# Designing a nanobody against a plant CENP-V/GFA domain

A glutamate on a strand of the target, a CENP-V/GFA domain-containing protein from Euphyllophyta, offers two things: a charge to pair with and a short carbon stem to lean on. The starting nanobody uses both, while its three binding loops (CDR1, CDR2 and CDR3) spread over the surrounding surface.

Target: MESELVLHNGGCHCKKVRWQVQAPTSVVAWKCNCSNCSMRGTIHFVVPRQRFELLGDSEEFITTYTFGTHTAKHTFCKVCGITYTQRSNPDGIAVTLACLDPGTLSHVEIRNFDGKNWE

Starting nanobody: QVQLVESGGGLVQAGDSLRLACAASGITSRVTAIGWFRQAPGKEREYIARIGIGIRIAYYADSVKGRYTISRDNAKNTAYLQMNSLKPEDTANYYCAALESPGTSRSADKYDYWGQGTQVTVSS

A model of the two together, with the target as the first chain:
Amino acid sequence: MESELVLHNGGCHCKKVRWQVQAPTSVVAWKCNCSNCSMRGTIHFVVPRQRFELLGDSEEFITTYTFGTHTAKHTFCKVCGITYTQRSNPDGIAVTLACLDPGTLSHVEIRNFDGKNWE
Amino acid sequence: QVQLVESGGGLVQAGDSLRLACAASGITSRVTAIGWFRQAPGKEREYIARIGIGIRIAYYADSVKGRYTISRDNAKNTAYLQMNSLKPEDTANYYCAALESPGTSRSADKYDYWGQGTQVTVSS
């Protein structure tokens, strides 16, 4: 099952933030146990920056939160509060799995990430 | 380091077409989009269009929608701005710019790298 990149659509609940991401139909997603990720309940997979695109006027509705070392930028829709993208270190976009529109993923392998030791 | 060089500007008559090119070198994996802006004398830089490097989705300012087309040739690291039905009000210095931040932006302040510009003059 060699992965070719396909286009996945997604966004926040109120749909003011919409995006596209190129990724395989089968992805490895990470459940991070850091305090922020635990409180949000997020599971994400990471793509290179160039494989992620905000659509329309989405940027107007994004707010950003940083903490600790301030190296990760947690982004949300400022209207509905849904988390769907964050930057990781190294460079990349963490795509919130639950924010993908149905129909383009065929398989997800969820792995745990020990984010507590990186807070 | 990222370097951007515009070309294709010149003097044309109203109604003509012109194609600008933005040749890029030193593009890193952090660069997400190439944009075009223009600046008429005494005015601030005006957003015209942008295109994503990976997902090549194009966006346009309302002032040029339907007349301009942005595209990109990834093999040549070159973005193009096809300008049709040119008007005297399109007269400006045209700049290409590169964006490192994830997502889109229509604001010149968000763009990290800039070319030197190419002049487009549209006579009546």

Every structure and binding outcome here is computed, not measured. Numbering runs sequentially along each chain rather than following an antibody scheme. All mutations are in the binder, and each variant is compared with the parent sequence, the best design so far.

Variant 1. In CDR1, Thr28 hydrogen-bonds through its backbone to target Gln50, and Ser29 grazes target Arg49 and Gln50. Does p.Thr28Ile/p.Ser29Pro weaken or strengthen the association? Result: It is predicted to strengthen it, and this becomes the parent sequence. Ile28 keeps the backbone bond, although binder Arg30 loses its salt bridge to target Asp91. The contacts do not explain the gain; proline may stiffen the loop.

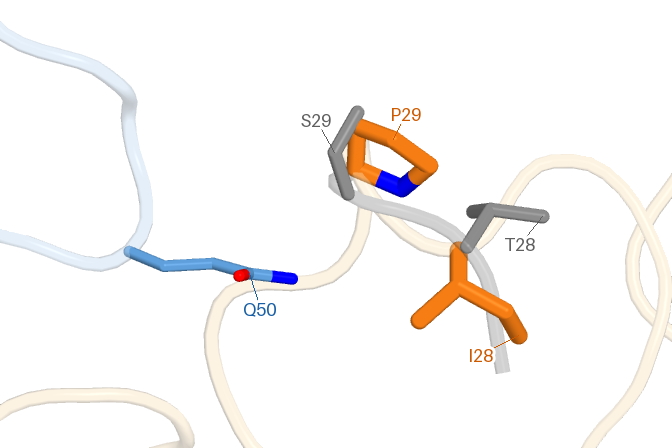
Mutations p.Thr28Ile/p.Ser29Pro near target Gln50, with old side chains gray, new ones orange and target residues blue. Only one of the repeated predictions is pictured each time, with dashes for its possible hydrogen bonds; the text counts only contacts that most of the models share.

Variant 2. Gly52 in CDR2 barely reaches target Glu53, and the backbone of Glu100 in CDR3 bonds to target Arg49. Does binding get worse or better with p.Gly52Lys/p.Glu100Gln? Result: Much worse, the prediction suggests. No reliable complex emerges. Lysine may not fit where glycine sits, though either mutation could be responsible.

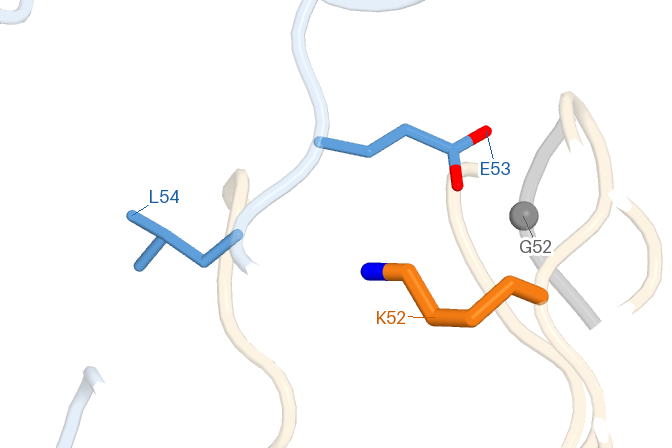
Mutation p.Gly52Lys beside target Glu53 and Leu54.

Variant 3. Ile53 in CDR2 rests against target Gln50, while the backbone of Ser105 in CDR3 bonds to target Glu59. Is the binder worse after p.Ile53Ser/p.Ser105Gly? Result: Yes, it is predicted to bind far worse. Its placement becomes uncertain. Serine offers less packing surface, and glycine may loosen CDR3.

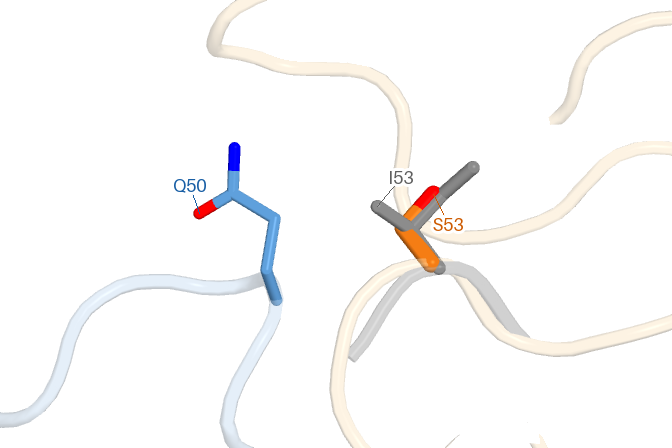
Mutation p.Ile53Ser beside target Gln50.

Variant 4. Gly52 lies near target Glu53, and Ile57, also in CDR2, presses against it. Does p.Gly52Asn/p.Ile57Val weaken or strengthen the association? Result: It weakens it greatly in the model. No dependable arrangement is found. Both variants replacing Gly52 fare this way, suggesting little room for a side chain, though neither isolates it.

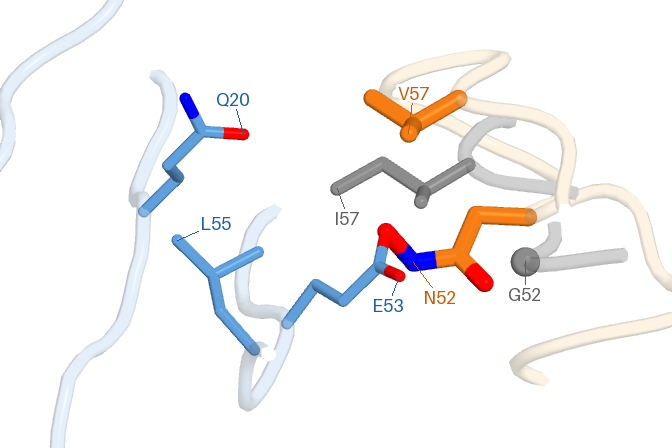
Mutations p.Gly52Asn/p.Ile57Val with target Gln20, Glu53 and Leu55.

Variant 5. Pro29 brushes target Arg49, Gln50 and Asp91, and Ser101 in CDR3 hydrogen-bonds to target Gln86. Is binding worse or better with p.Pro29Arg/p.Ser101Glu? Result: Better, by prediction, and both mutations carry forward. Arg29 forms a salt bridge with target Asp91, and Arg30 regains its own. Glu101 keeps the hydrogen bond and pairs with target Lys73. Complementary charges probably help in both loops.

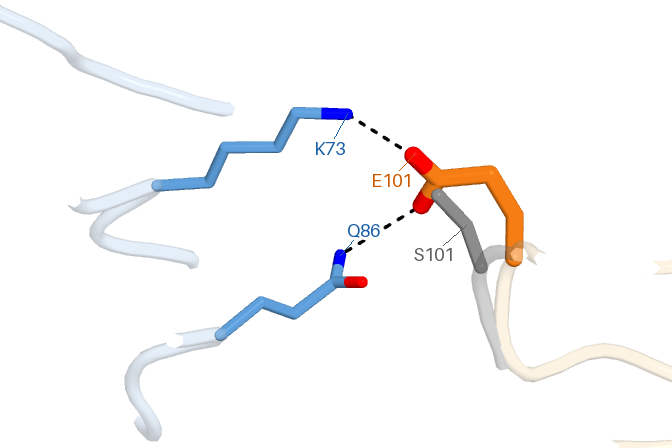
Mutation p.Ser101Glu with target Lys73 and Gln86.

Variant 6. In CDR2, Arg50 forms a salt bridge with target Glu53, and Tyr59 lies against target Gly56, bonding to its backbone. Does p.Arg50Glu/p.Tyr59Gln make a worse binder? Result: Yes, predicted binding is far worse. The complex cannot be modelled with confidence. Attraction to Glu53 presumably turns into repulsion, and the aromatic ring is gone too.

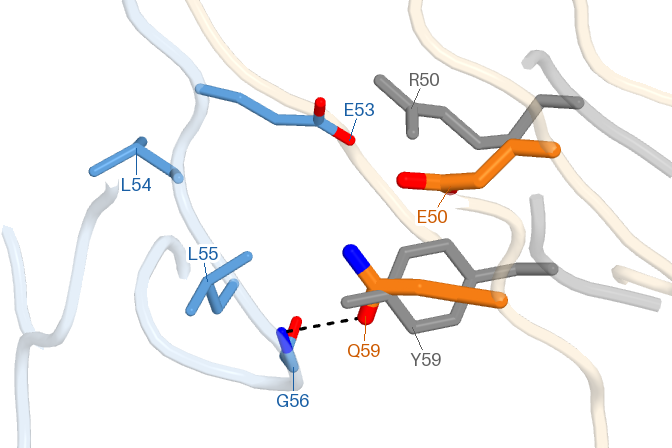
Mutations p.Arg50Glu/p.Tyr59Gln along target Glu53 to Gly56.

Variant 7. In CDR3, Pro102 nestles against target Phe52, Leu54, Gln86 and Ile93, while Thr104 hydrogen-bonds to target Gly56 and Glu59. Does p.Pro102Gly/p.Thr104Ser weaken or strengthen the association? Result: It is predicted to weaken it. Gly102 only skims the patch, Ser104 bonds to the backbone of target Leu54 instead, and Arg29 and Glu101 lose their salt bridges. Proline probably supplies both nonpolar surface and loop shape.

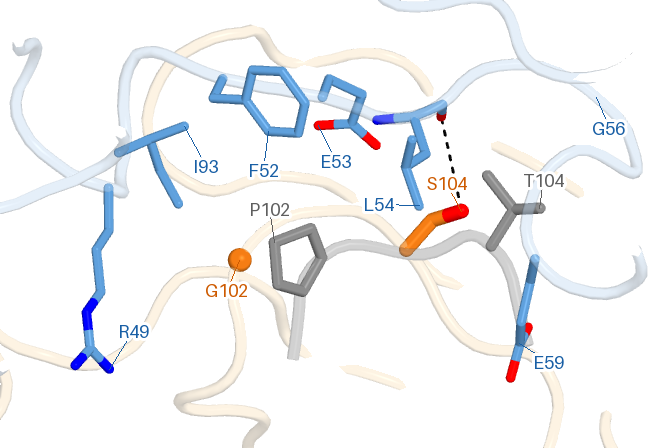
Mutations p.Pro102Gly/p.Thr104Ser with target Phe52, Leu54, Gly56, Glu59 and Ile93.

Variant 8. Ile55 in CDR2 packs against target Leu7, Gln20, Gln22 and Glu53, while neighboring Arg56 hardly meets Glu53. Does binding get worse or better with p.Ile55Gln/p.Arg56His? Result: Worse, the model suggests. His56 stays peripheral. Gln55 bonds to the backbone of target Arg51 but keeps packing only against Leu7, so a hydrogen bond seems a poor trade for nonpolar contact here.

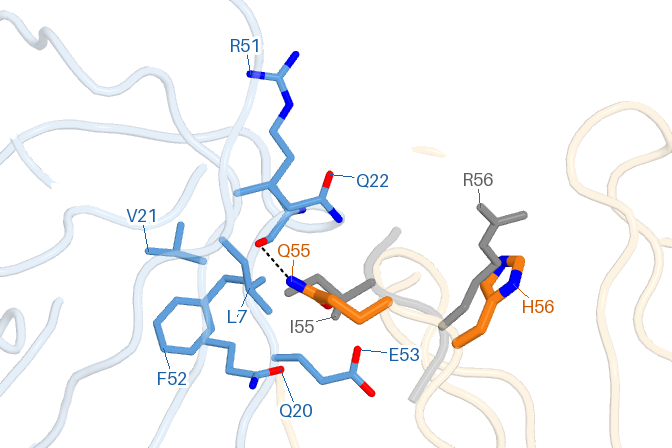
Mutations p.Ile55Gln/p.Arg56His with target Leu7, Gln20, Gln22, Arg51 and Glu53.

Variant 9. Ile28 bonds through its backbone to target Gln50, and Ile57 leans on target Glu53. Is the binder worse after p.Ile28Leu/p.Ile57Val? Result: No, it is predicted to bind about the same, and the parent sequence stays. Both contacts survive these conservative swaps. Valine's apparent harmlessness points further to Asn52 as the trouble in variant 4.

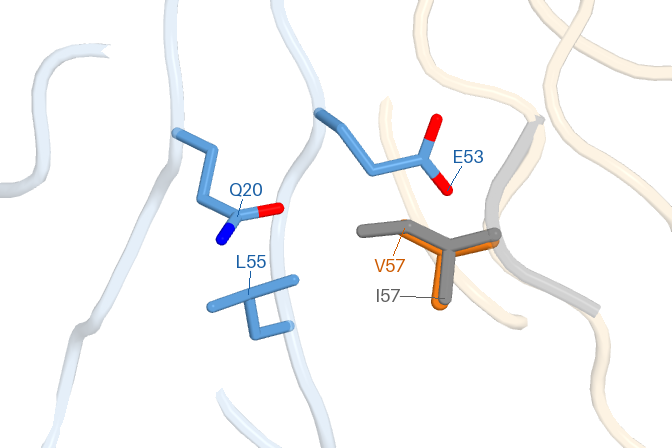
Mutation p.Ile57Val with target Gln20, Glu53 and Leu55.

Variant 10. Neither Leu99 nor Asp109 in CDR3 makes lasting contact with the target. Does p.Leu99Arg/p.Asp109Glu weaken or strengthen the association? Result: It strengthens it in the model, giving a new parent sequence. Glu109 remains unengaged, but Arg99 and binder Lys110 both gain salt bridges to Glu59 on a target helix. That charge pairing is the likeliest explanation.

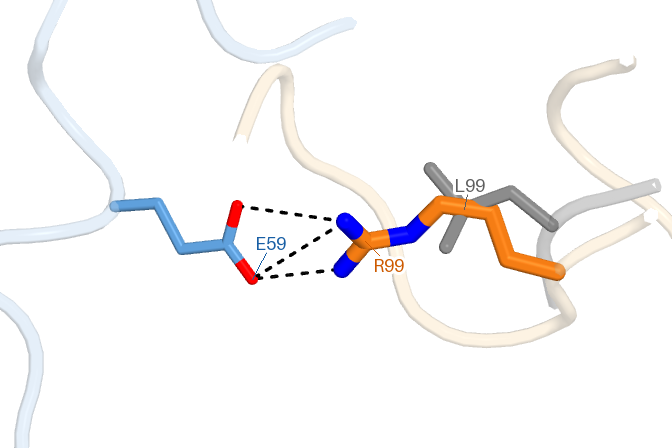
Mutation p.Leu99Arg with target Glu59.

Variant 11. Ile55 sits against target Leu7, Gln20, Val21, Gln22, Arg51 and Glu53, while Gly103 in CDR3 skims target Leu54 and Glu59. Is binding worse or better with p.Ile55Tyr/p.Gly103Arg? Result: Much worse, by prediction. No convincing binding position remains. Both replacements are bulkier, and either could crowd the interface.

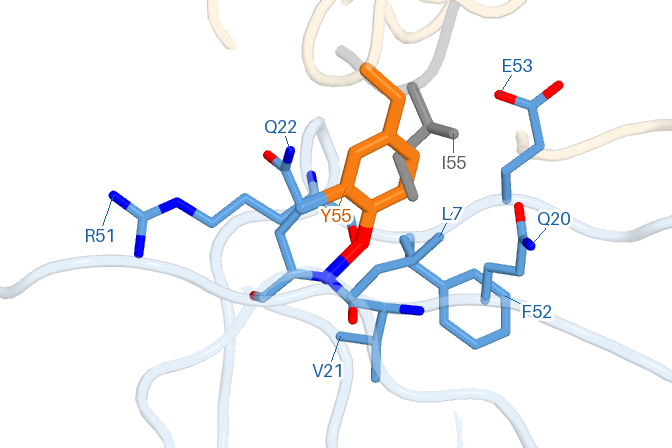
Mutation p.Ile55Tyr among target Leu7, Gln20 to Gln22 and Arg51 to Glu53.

Variant 12. Thr32 in CDR1 rests on target Arg49, and Ile53 on target Gln50. Does p.Thr32Ser/p.Ile53Arg make a worse binder? Result: Yes, it is expected to bind worse. Ser32 barely reaches Arg49. Arg53 still contacts Gln50, but binder Ile28 and Val31 lose their backbone bonds to it, suggesting that CDR1 sits less snugly.

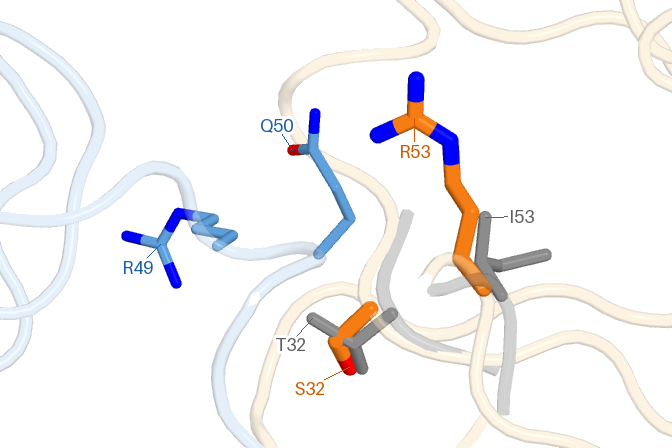
Mutations p.Thr32Ser/p.Ile53Arg with target Arg49 and Gln50.

Variant 13. Ile53 covers target Gln50, and Ile55 occupies the patch around target Leu7 and Val21. Does p.Ile53Lys/p.Ile55Leu weaken or strengthen the association? Result: It is predicted to weaken it. Leu55 misses Leu7 and Val21, so branching may matter. Lys53 touches Gln50, but the same CDR1 bonds vanish as with arginine, hinting that long, positive side chains disturb this corner.

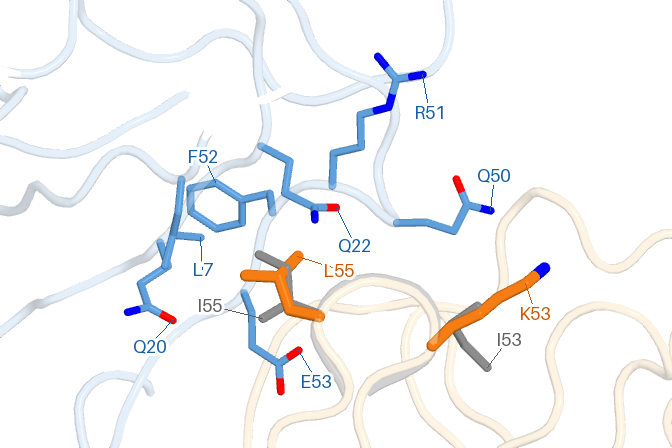
Mutations p.Ile53Lys/p.Ile55Leu with target Leu7, Gln20, Gln22 and Gln50 to Glu53.

Variant 14. Arg99 pairs with target Glu59, Glu100 now only grazes target Arg49, and Thr104 bonds to target Gly56 and Glu59. Does binding get worse or better with p.Arg99Asn/p.Glu100Lys/p.Thr104Ser? Result: Far worse, the model suggests. Ser104 keeps its bonds and the Lys100 backbone reaches Arg49, but Asn99 disengages. The lost salt bridge and a positive charge near Arg49 may both hurt.

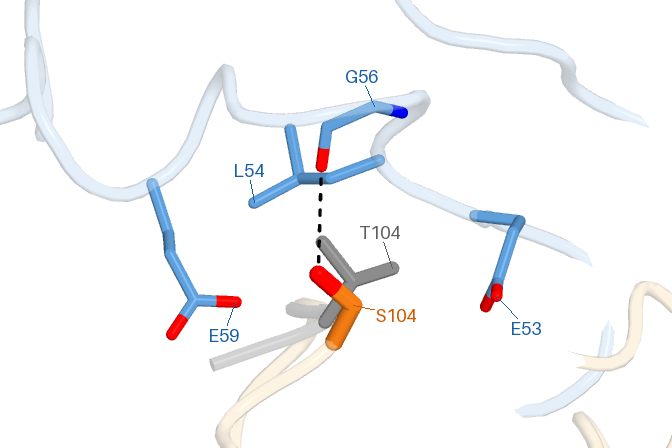
Mutation p.Thr104Ser with target Glu53, Leu54, Gly56 and Glu59.

Variant 15. Ile57 leans on target Glu53, Glu100 brushes target Arg49, and Ala108 in CDR3 has no steady partner. Is the binder worse after p.Ile57Val/p.Glu100Leu/p.Ala108Pro? Result: No, it is predicted to bind better, and all three carry forward. Val57 adds contact with target Leu55, the Leu100 and Arg30 backbones bond to Arg49, and Glu101 trades target Gln86 for a salt bridge with target Arg87. Pro108 stays unengaged but may steady the loop. No mutation can take sole credit.

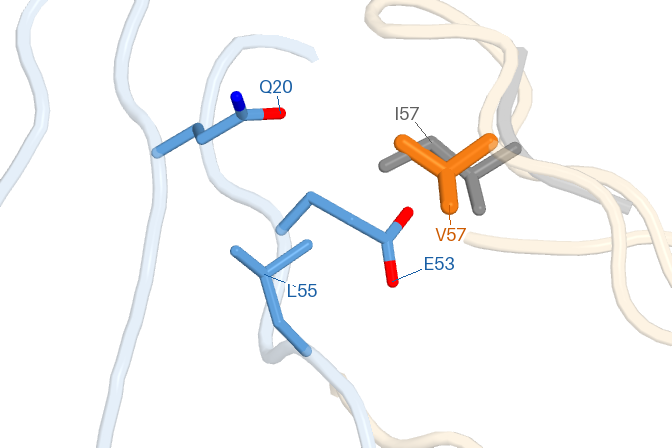
Mutation p.Ile57Val beside target Gln20, Glu53 and Leu55.

Variant 16. The Ile28 backbone bonds to target Gln50, and Glu101 pairs with target Lys73 and Arg87. Does p.Ile28Trp/p.Glu101Arg weaken or strengthen the association? Result: It weakens it in the model. Trp28 keeps its bond, but Arg101 forfeits the salt bridges, and binder Lys110 releases target Glu59. Reversing the charge beside a basic patch is the likelier cause.

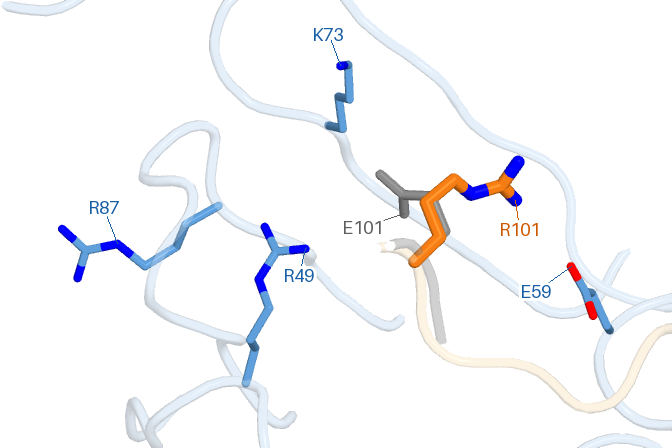
Mutation p.Glu101Arg with target Arg49, Glu59, Lys73 and Arg87.

Variant 17. Tyr59 and Thr104 both bond to the backbone of target Gly56, and Thr104 also to target Glu59. Is binding worse or better with p.Tyr59Glu/p.Thr104Ser? Result: Worse, by prediction. Ser104 preserves its bonds, but the binder's new Glu59 finds no partner, and Arg29 lets go of target Asp91. The missing ring probably matters, although every variant carrying Ser104 also falls behind.

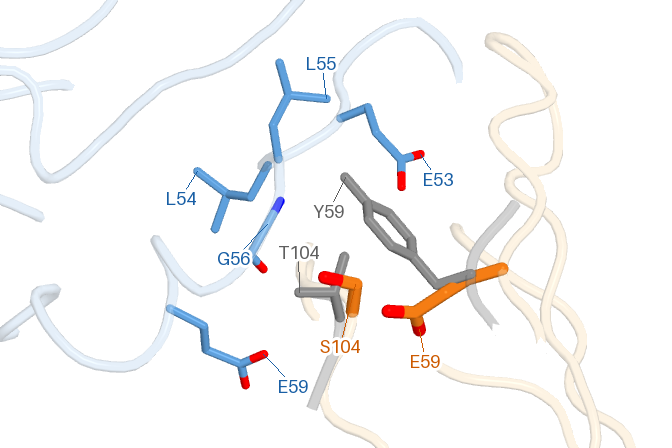
Mutations p.Tyr59Glu/p.Thr104Ser with target Glu53 to Gly56 and Glu59.

Variant 15 is the best overall, with a confidently modelled interface and far better predicted binding than the start.

Final nanobody: QVQLVESGGGLVQAGDSLRLACAASGIIRRVTAIGWFRQAPGKEREYIARIGIGIRVAYYADSVKGRYTISRDNAKNTAYLQMNSLKPEDTANYYCAARLEPGTSRSPEKYDYWGQGTQVTVSS

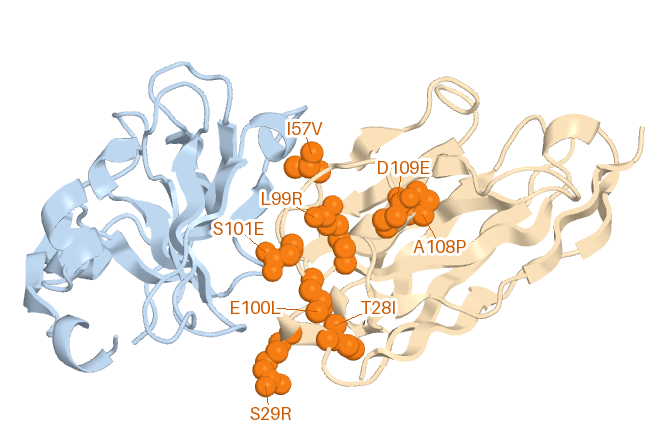
The final complex, with the target pale blue, the binder pale orange and side chains differing from the start as orange spheres.

What does this target want? Since mutations come in groups, each preference is an inference. The predictions favor matched charges: binder Arg29 and Arg30 at target Asp91, Arg50 at target Glu53, Arg99 and Lys110 at target Glu59, and Glu101 at target Lys73 and Arg87. They also favor close packing, with binder Ile53 on target Gln50, Ile55 against the strands around target Leu7, Tyr59 on target Gly56, and Pro102 on target Phe52 and Leu54. Binder position 57 accepts valine or isoleucine, while backbone bonds hold CDR1 to target Arg49 and Gln50.

On the binder, the predictions argue against reversing the charges at 50 and 101, enlarging Gly52 or Gly103, replacing the isoleucines at 53 and 55, and giving up the rings at 59 and 102.